Scientist: A phenylalanine sits on one of the target's helices, with isoleucines and leucines nearby and acidic residues around them. The protein is a bacterial type II toxin of the RelE/ParE family, and its partner is a 71-residue minibinder.

The target sequence: MQIQFITPASQEFLAAIDFYEAQAPGLGEEFIFDVEGSLKLLADFPNLGSRGPAGTRRIHLHRFPYSLVYRFETDLLWIIAVEHQRRRPGFWMDRV

The starting binder: MLTKEEVAEILEIIVRKAEKSSPEEIEKLLEILHEILMEVEENPNPPDPAEMIILIYRAKLKIKRILKEKQ

Structure prediction before any mutation:
Amino acid sequence: MQIQFITPASQEFLAAIDFYEAQAPGLGEEFIFDVEGSLKLLADFPNLGSRGPAGTRRIHLHRFPYSLVYRFETDLLWIIAVEHQRRRPGFWMDRV
Amino acid sequence: MLTKEEVAEILEIIVRKAEKSSPEEIEKLLEILHEILMEVEENPNPPDPAEMIILIYRAKLKIKRILKEKQ
């Protein structure tokens, strides 16, 4: 299973890392660990996330108020958004 | 194409260089990291692309901390 970020999702990931590291030293690394753990789960269990619109699925991070919005086809999984829980639902819909 | 191992080696070199660099030189190293990230994201079939992006973000975080300590 290959996992890729679309560009807007990688930008959201980087912004969240910077935000948390600014809050406390090392907190950005903890955010990276949380995302990395979720990606490992999705590599083994791509159907784990809750179904959403346009063939997407969503999985919540363990520690942080973020979800990964993704789609998968055959052997490729795309991260569509790194979504903060307070953002307007479906803000990423024009990406699909 | 750069492999994950080649990217990791390049990133290690950049981090070690940043430790011995001025803030201005570190800003240039951050520009290099951005270019590597662009290449990985623009490759339609890169090896382990999420894993490579994570490696790059970790290196960027380390270098930004080094820069902050020198300012």

How do they fit together?

Colleague: Every structure and outcome here is computed, with nothing measured in a lab. The binder's third helix does most of the work, laying I54, Y57 and L61 across the target's F13, L14 and I17. Binder R58, K64 and R65 form salt bridges with acidic target residues, and the backbone of binder A50 hydrogen-bonds to that of I3, on a target strand.

Scientist: Is the binder improved by E35G/P49G/L61H/I63A?

Colleague: It appears not; predicted binding worsens. Binder L61 originally rests against the target's I17, E21, G28 and E29, and P49 against Q4, while E35 and I63 make no lasting contact. The variant has no reliable pose, and no single replacement can be blamed. The starting design stays the current lead.

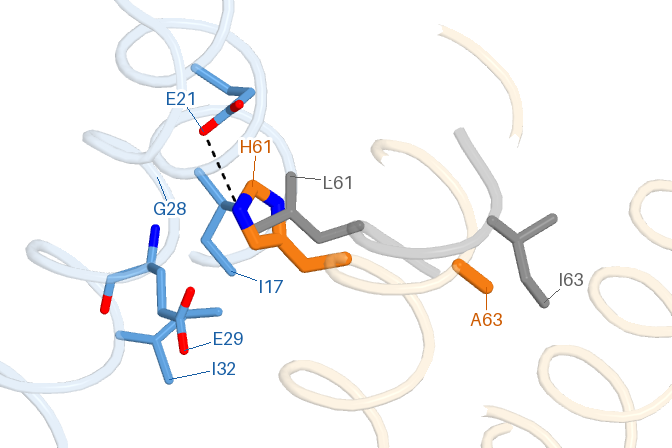
L61H and I63A near target I17, E21, G28, E29 and I32, with old side chains gray, new ones orange and target residues blue. Here and below, any dashes link polar atoms that lie close in one sampled model; some don't hold up in repeat predictions, and the text doesn't count them.

Scientist: Assume I54F were introduced. Is binding predicted to drop?

Colleague: Yes, sharply. Binder I54, in the third helix, fits against the target's F13 and E36. With phenylalanine, the complex can't be placed with confidence. Both side chains are hydrophobic, so the ring's size or shape is probably the trouble.

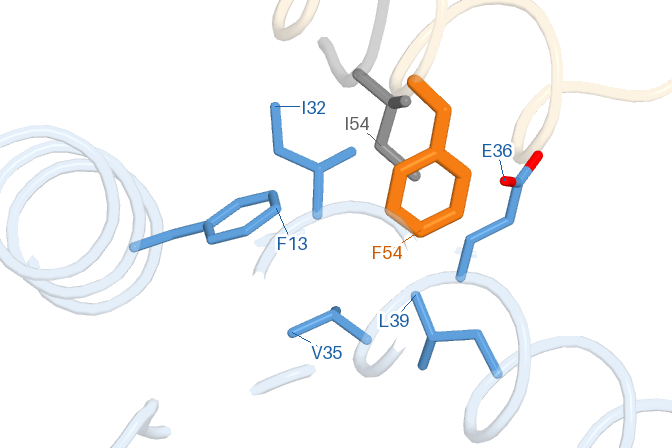
I54F beside target F13, I32, V35, E36 and L39.

Scientist: Does the R58W variant hold on more tightly?

Colleague: Seemingly not; its predicted grip stays similar. Binder R58 forms salt bridges with the target's E29 and E36. Tryptophan gives those up, but hydrogen-bonds to E29 and lies against E29 and I32, while binder Y57 gains a hydrogen bond to target S10. The trade looks even, and arginine stays.

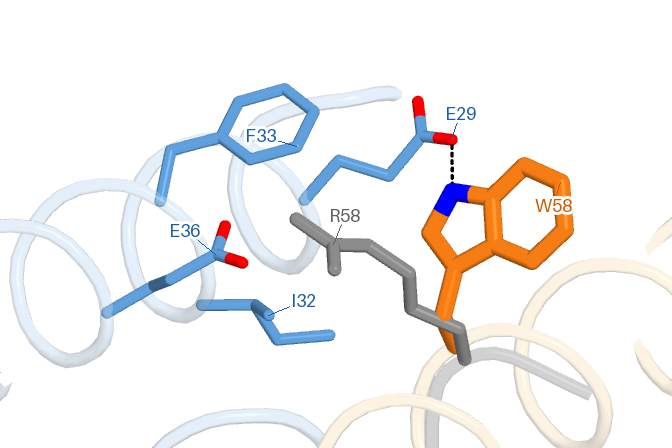
R58W with target E29, I32, F33 and E36.

Scientist: Does L33I/P46A/Y57Q/R65K make the binder stickier?

Colleague: No, it's predicted to be less sticky. Binder Y57 covers the target's F13, L14 and I17 and hydrogen-bonds to the S10 backbone, and R65 pairs with target E21. Binder P46 only grazes the strand, and L33 has no steady contact. Losing the aromatic ring might matter, but the replacements come together and leave no trustworthy pose to inspect.

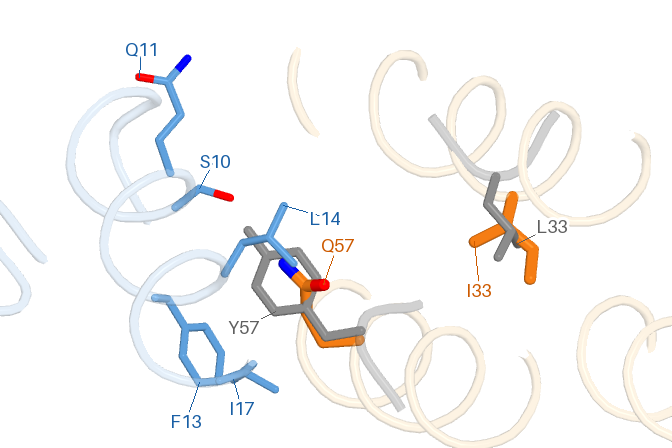
Y57Q and L33I, shown with target S10, Q11, F13, L14 and I17.

Scientist: Is R58F an improvement?

Colleague: It appears not; predicted binding gets much worse, and the docking becomes uncertain. Arginine and tryptophan can both donate hydrogen bonds to the target's E29, and phenylalanine can't. I infer that this acidic spot accepts a ring only if it brings a donor.

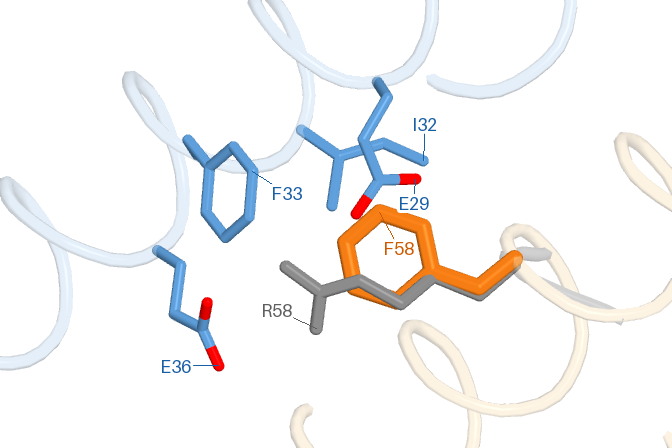
R58F laid onto the earlier design's pose, near target E29, I32, F33 and E36.

Scientist: Suppose we introduce P46S. Is binding expected to drop?

Colleague: No, it's predicted to stay level. This proline, in a binder loop, brushes the target's Q2 and Q4. Serine makes a backbone hydrogen bond to Q2, and binder Y57 adds one to target S10, without evident benefit. The current lead is unchanged.

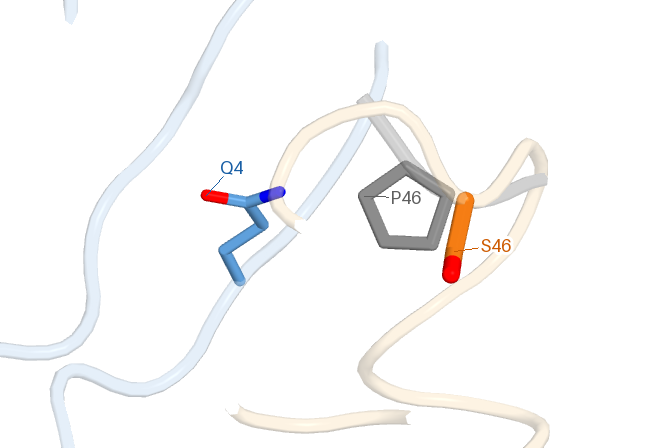
P46S next to target Q4.

Scientist: Does the I54Y variant grip more tightly?

Colleague: Seemingly not; its predicted grip loosens greatly. As with phenylalanine, no dependable pose emerges. The space by the target's F13 and E36 apparently suits a compact, branched side chain better than a ring, with or without a hydroxyl.

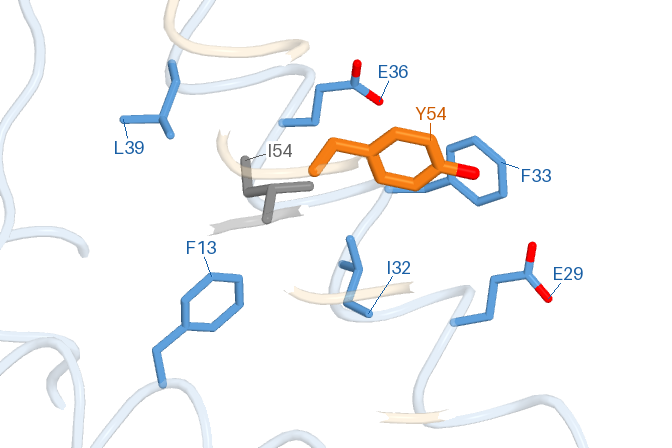
I54Y among target F13, E29, I32, F33, E36 and L39.

Scientist: Does R65Y make it stickier?

Colleague: No, less sticky in the prediction. Binder R65, near the end of the third helix, forms a salt bridge with the target's E21. The variant's placement is unresolved, but tyrosine has no positive charge, so losing that pairing is a plausible cause.

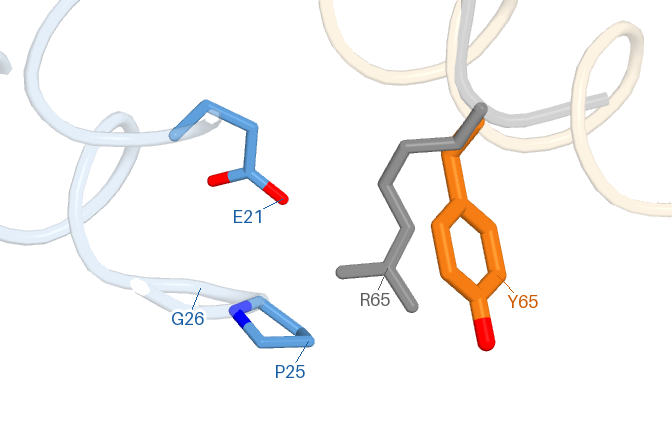
R65Y near target E21, P25 and G26.

Scientist: Is the binder improved by L61A?

Colleague: It appears not; predicted binding worsens a great deal, and no convincing pose remains. Binder L61 reaches between the target's I17 and G28, where glycine's lack of a side chain leaves room. Alanine is probably too short to fill that space.

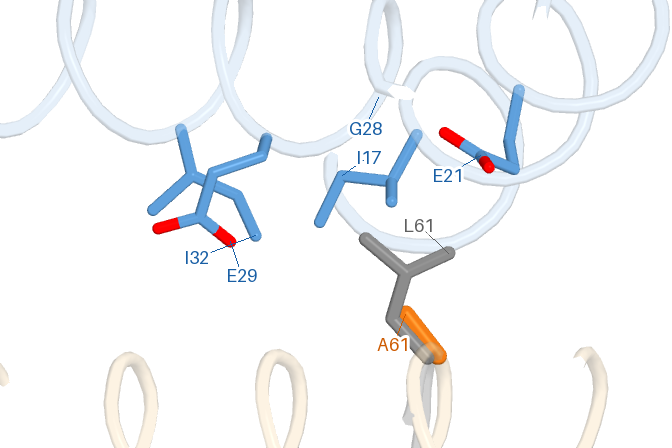
L61A laid onto the earlier design's pose, with target I17, E21, G28, E29 and I32.

Scientist: Assume P49G alone. Is binding predicted to drop?

Colleague: No, it's predicted to rise substantially, and this becomes the current lead. At the start of the binder's third helix, proline leans on the target's Q4, whereas glycine just skims I3. Binder Y57 also gains a hydrogen bond to target S10, but that appeared in neutral trials too, so contacts don't explain the gain. Perhaps glycine lets the neighbouring A50 backbone settle against the strand. The first trial contained this same replacement, its benefit hidden by the others.

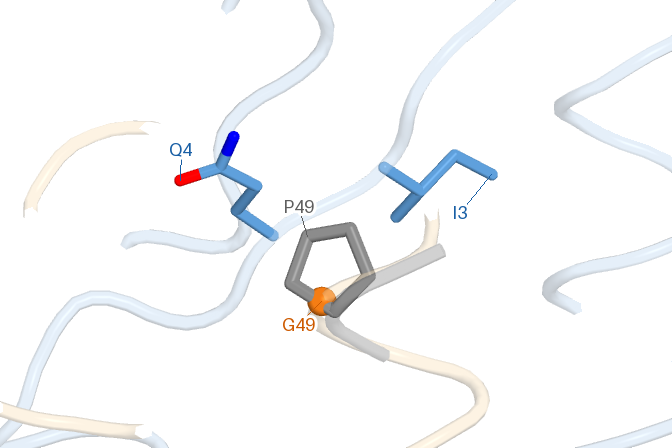
P49G beside target I3 and Q4.

Scientist: On that lead, does L61Y hold on more tightly?

Colleague: Seemingly not; the predicted grip is far looser. Leucine's fit against the target's I17, E21, G28 and E29 gives way to an uncertain pose. This version of the binder may struggle to seat the larger ring.

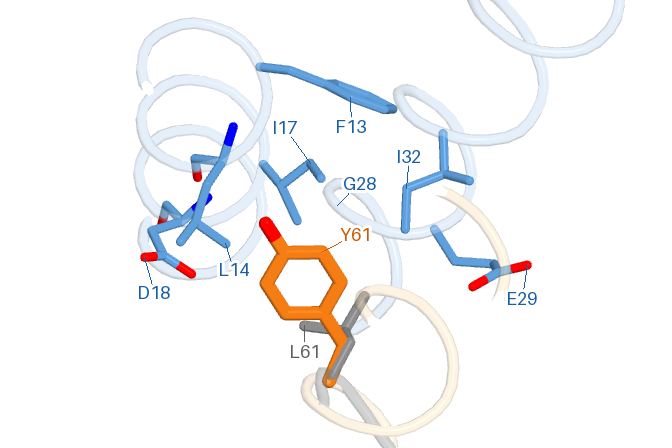
L61Y laid onto the earlier design's pose, near target F13, L14, I17, D18, G28, E29 and I32.

Scientist: Does E41L make the binder stickier?

Colleague: No, it's predicted to be about equally sticky. In the binder's second helix, E41 hydrogen-bonds to the target's S10, while leucine only brushes S10 and L14. Binder Y57 swaps its hydrogen bonds with target S10 for one with D18, binder I54 gains target I32, and binder I53 loses target F5. Gains and losses seem to cancel, and glutamate stays.

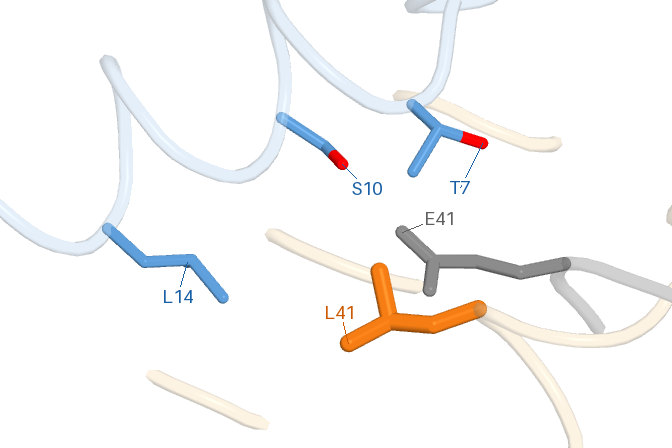
E41L with target T7, S10 and L14.

Scientist: Is the current lead improved by G49S?

Colleague: It appears not; predicted binding is much worse. Serine lightly touches the target's I3 and Q4, while binder I53 loses target F13 and binder Y57 loses a hydrogen bond to target S10. With both proline and serine behind glycine, I suspect this position needs either no side chain or glycine's backbone freedom.

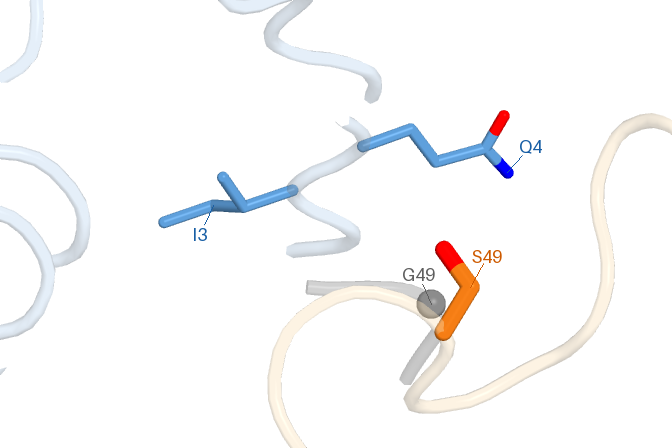
G49S beside target I3 and Q4.

Scientist: Assume E41G/P46N/D48L/A50M. Is binding predicted to drop?

Colleague: Yes, steeply, and the pose shifts. Binder M50 reaches the target's F5, F13 and L39, but alanine's backbone hydrogen bond to I3 is gone. So are the hydrogen bonds from binder position 46 to target Q4, and from positions 41 and 57 to target S10. Position 48 stays out of contact. New packing, such as binder L37 on target L14, doesn't seem to compensate. Methionine may prise the binder off the strand, though this trial can't isolate it.

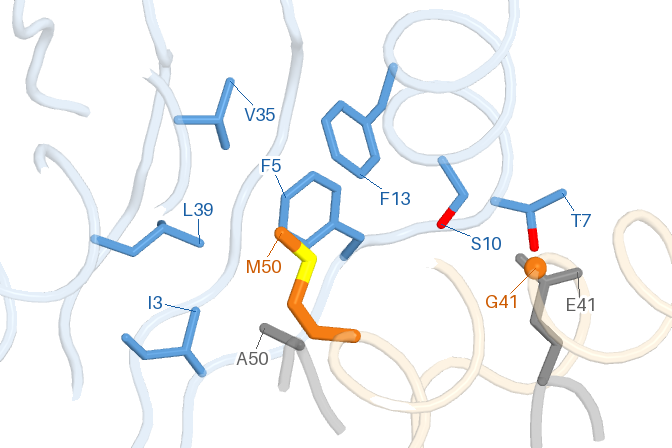
A50M and E41G with target I3, F5, T7, S10, F13, V35 and L39.

Scientist: Does the I54R variant hold on more tightly?

Colleague: Seemingly not; its predicted grip weakens drastically, leaving no credible pose. Arginine could in principle pair with the target's E36, but it also brings length and charge next to F13. Like the aromatics, it probably overfills the space isoleucine occupies.

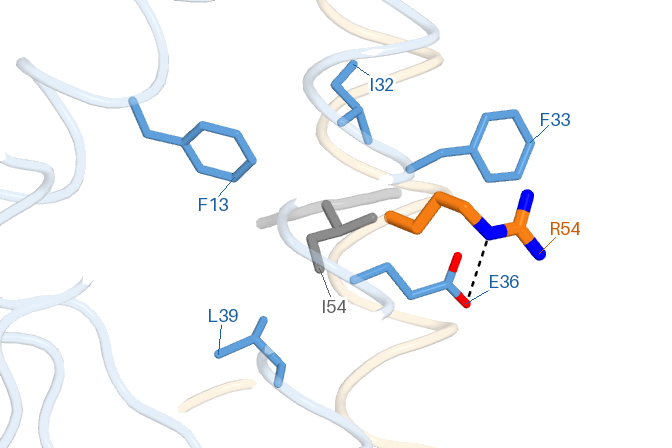
I54R among target F13, I32, F33, E36 and L39.

Scientist: Does K60R make the binder stickier?

Colleague: Yes, much stickier by prediction, and it joins G49 in the current lead. Binder K60, on the third helix, hardly reaches the target's L14. Arginine lies against L14 and forms a salt bridge with D18, although binder Y57 loses a hydrogen bond to target S10. The charge is unchanged, so the gain likely comes from arginine's longer reach and broad, flat tip.

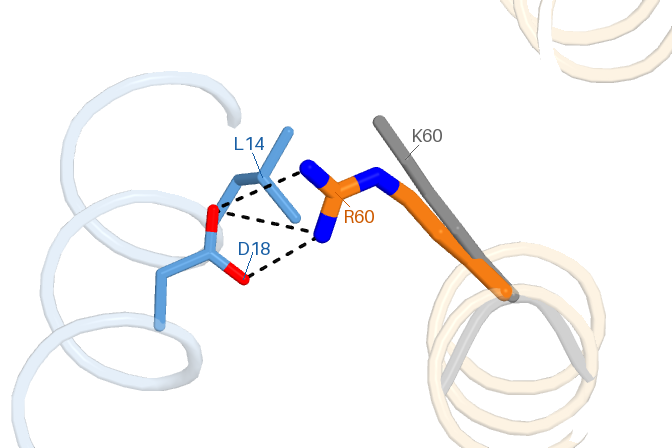
K60R with target L14 and D18.

Scientist: With R60 in place, is the binder improved by L61Y?

Colleague: It appears not; predicted binding hardly changes. Tyrosine now hydrogen-bonds to the target's E21 and the G26 backbone, and lies against G28, E29 and I32, giving up leucine's contact with I17. Binder I54 also reaches target L39. The same replacement was very costly before K60R, so the added salt bridge may steady the complex enough to tolerate it. Leucine stays.

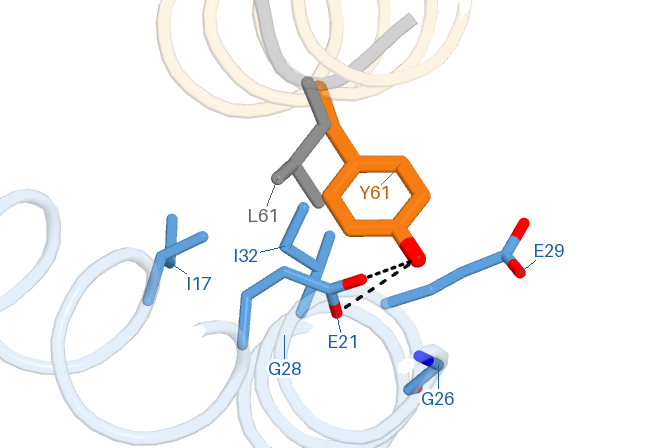
L61Y with target I17, E21, G26, G28, E29 and I32.

Scientist: Assume I13K/E41L/N45G/Y57A. Is binding predicted to drop?

Colleague: No, it's predicted to rise, making this the current lead. Binder A57 gives up tyrosine's contacts with the target's S10, L14 and I17, but touches F13 and I32. Binder L41 trades a hydrogen bond for packing against target F5, T7 and S10, and binder I54 adds target I32 and L39. Binder G45 loses asparagine's hydrogen bond to target Q4, and position 13 stays away from the interface. Removing the ring may let the helices nestle closer, which could be why L41 packs more fully than before. Still, no single replacement can take the credit.

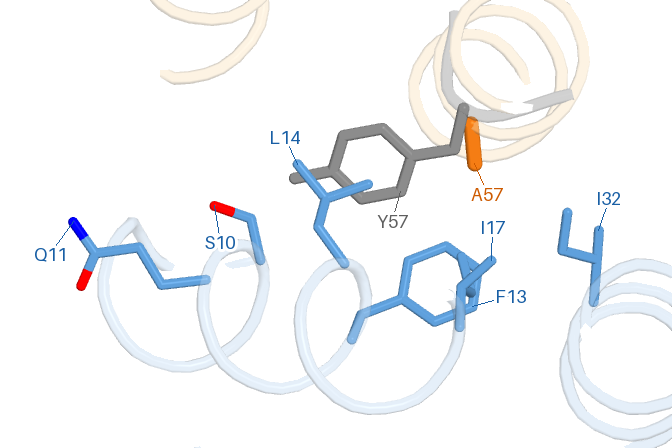
Y57A with target S10, Q11, F13, L14, I17 and I32.

Scientist: Which design comes out best overall?

Colleague: That one, carrying I13K/E41L/N45G/P49G/Y57A/K60R. Its interface is confidently modelled, and its predicted binding is far better than the starting design's.

Its sequence: MLTKEEVAEILEKIVRKAEKSSPEEIEKLLEILHEILMEVLENPGPPDGAEMIILIARARLKIKRILKEKQ

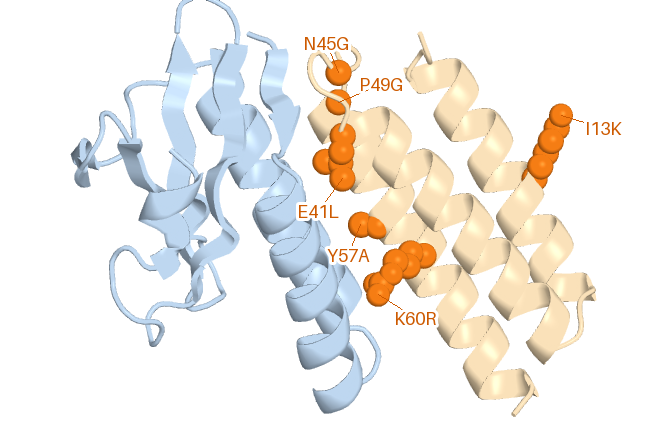
The whole final complex, with the target pale blue, the binder pale orange and side chains that differ from the start as orange spheres.

Scientist: So what does this target want from a binder?

Colleague: The predictions favor a snug hydrophobic centre with positive charges along its edge. On the binder, that means isoleucines at 53 and 54 against the target's F13, and leucine at 61 between target I17 and G28. Alanine at 57 and leucine at 41 suit it too, though their gain is seen only within a combination. By the target's strand, the predictions favor glycine at 49 and keeping the backbone hydrogen bond from binder A50 to target I3.

At the edge, they favor binder R60 and K64 facing target D18, binder R65 facing target E21, and a hydrogen-bond donor at 58, such as arginine facing target E36. The binder choices to avoid are aromatics or arginine at 54, phenylalanine at 58, tyrosine at 65, proline or serine at 49, and alanine at 61, where tyrosine at best breaks even.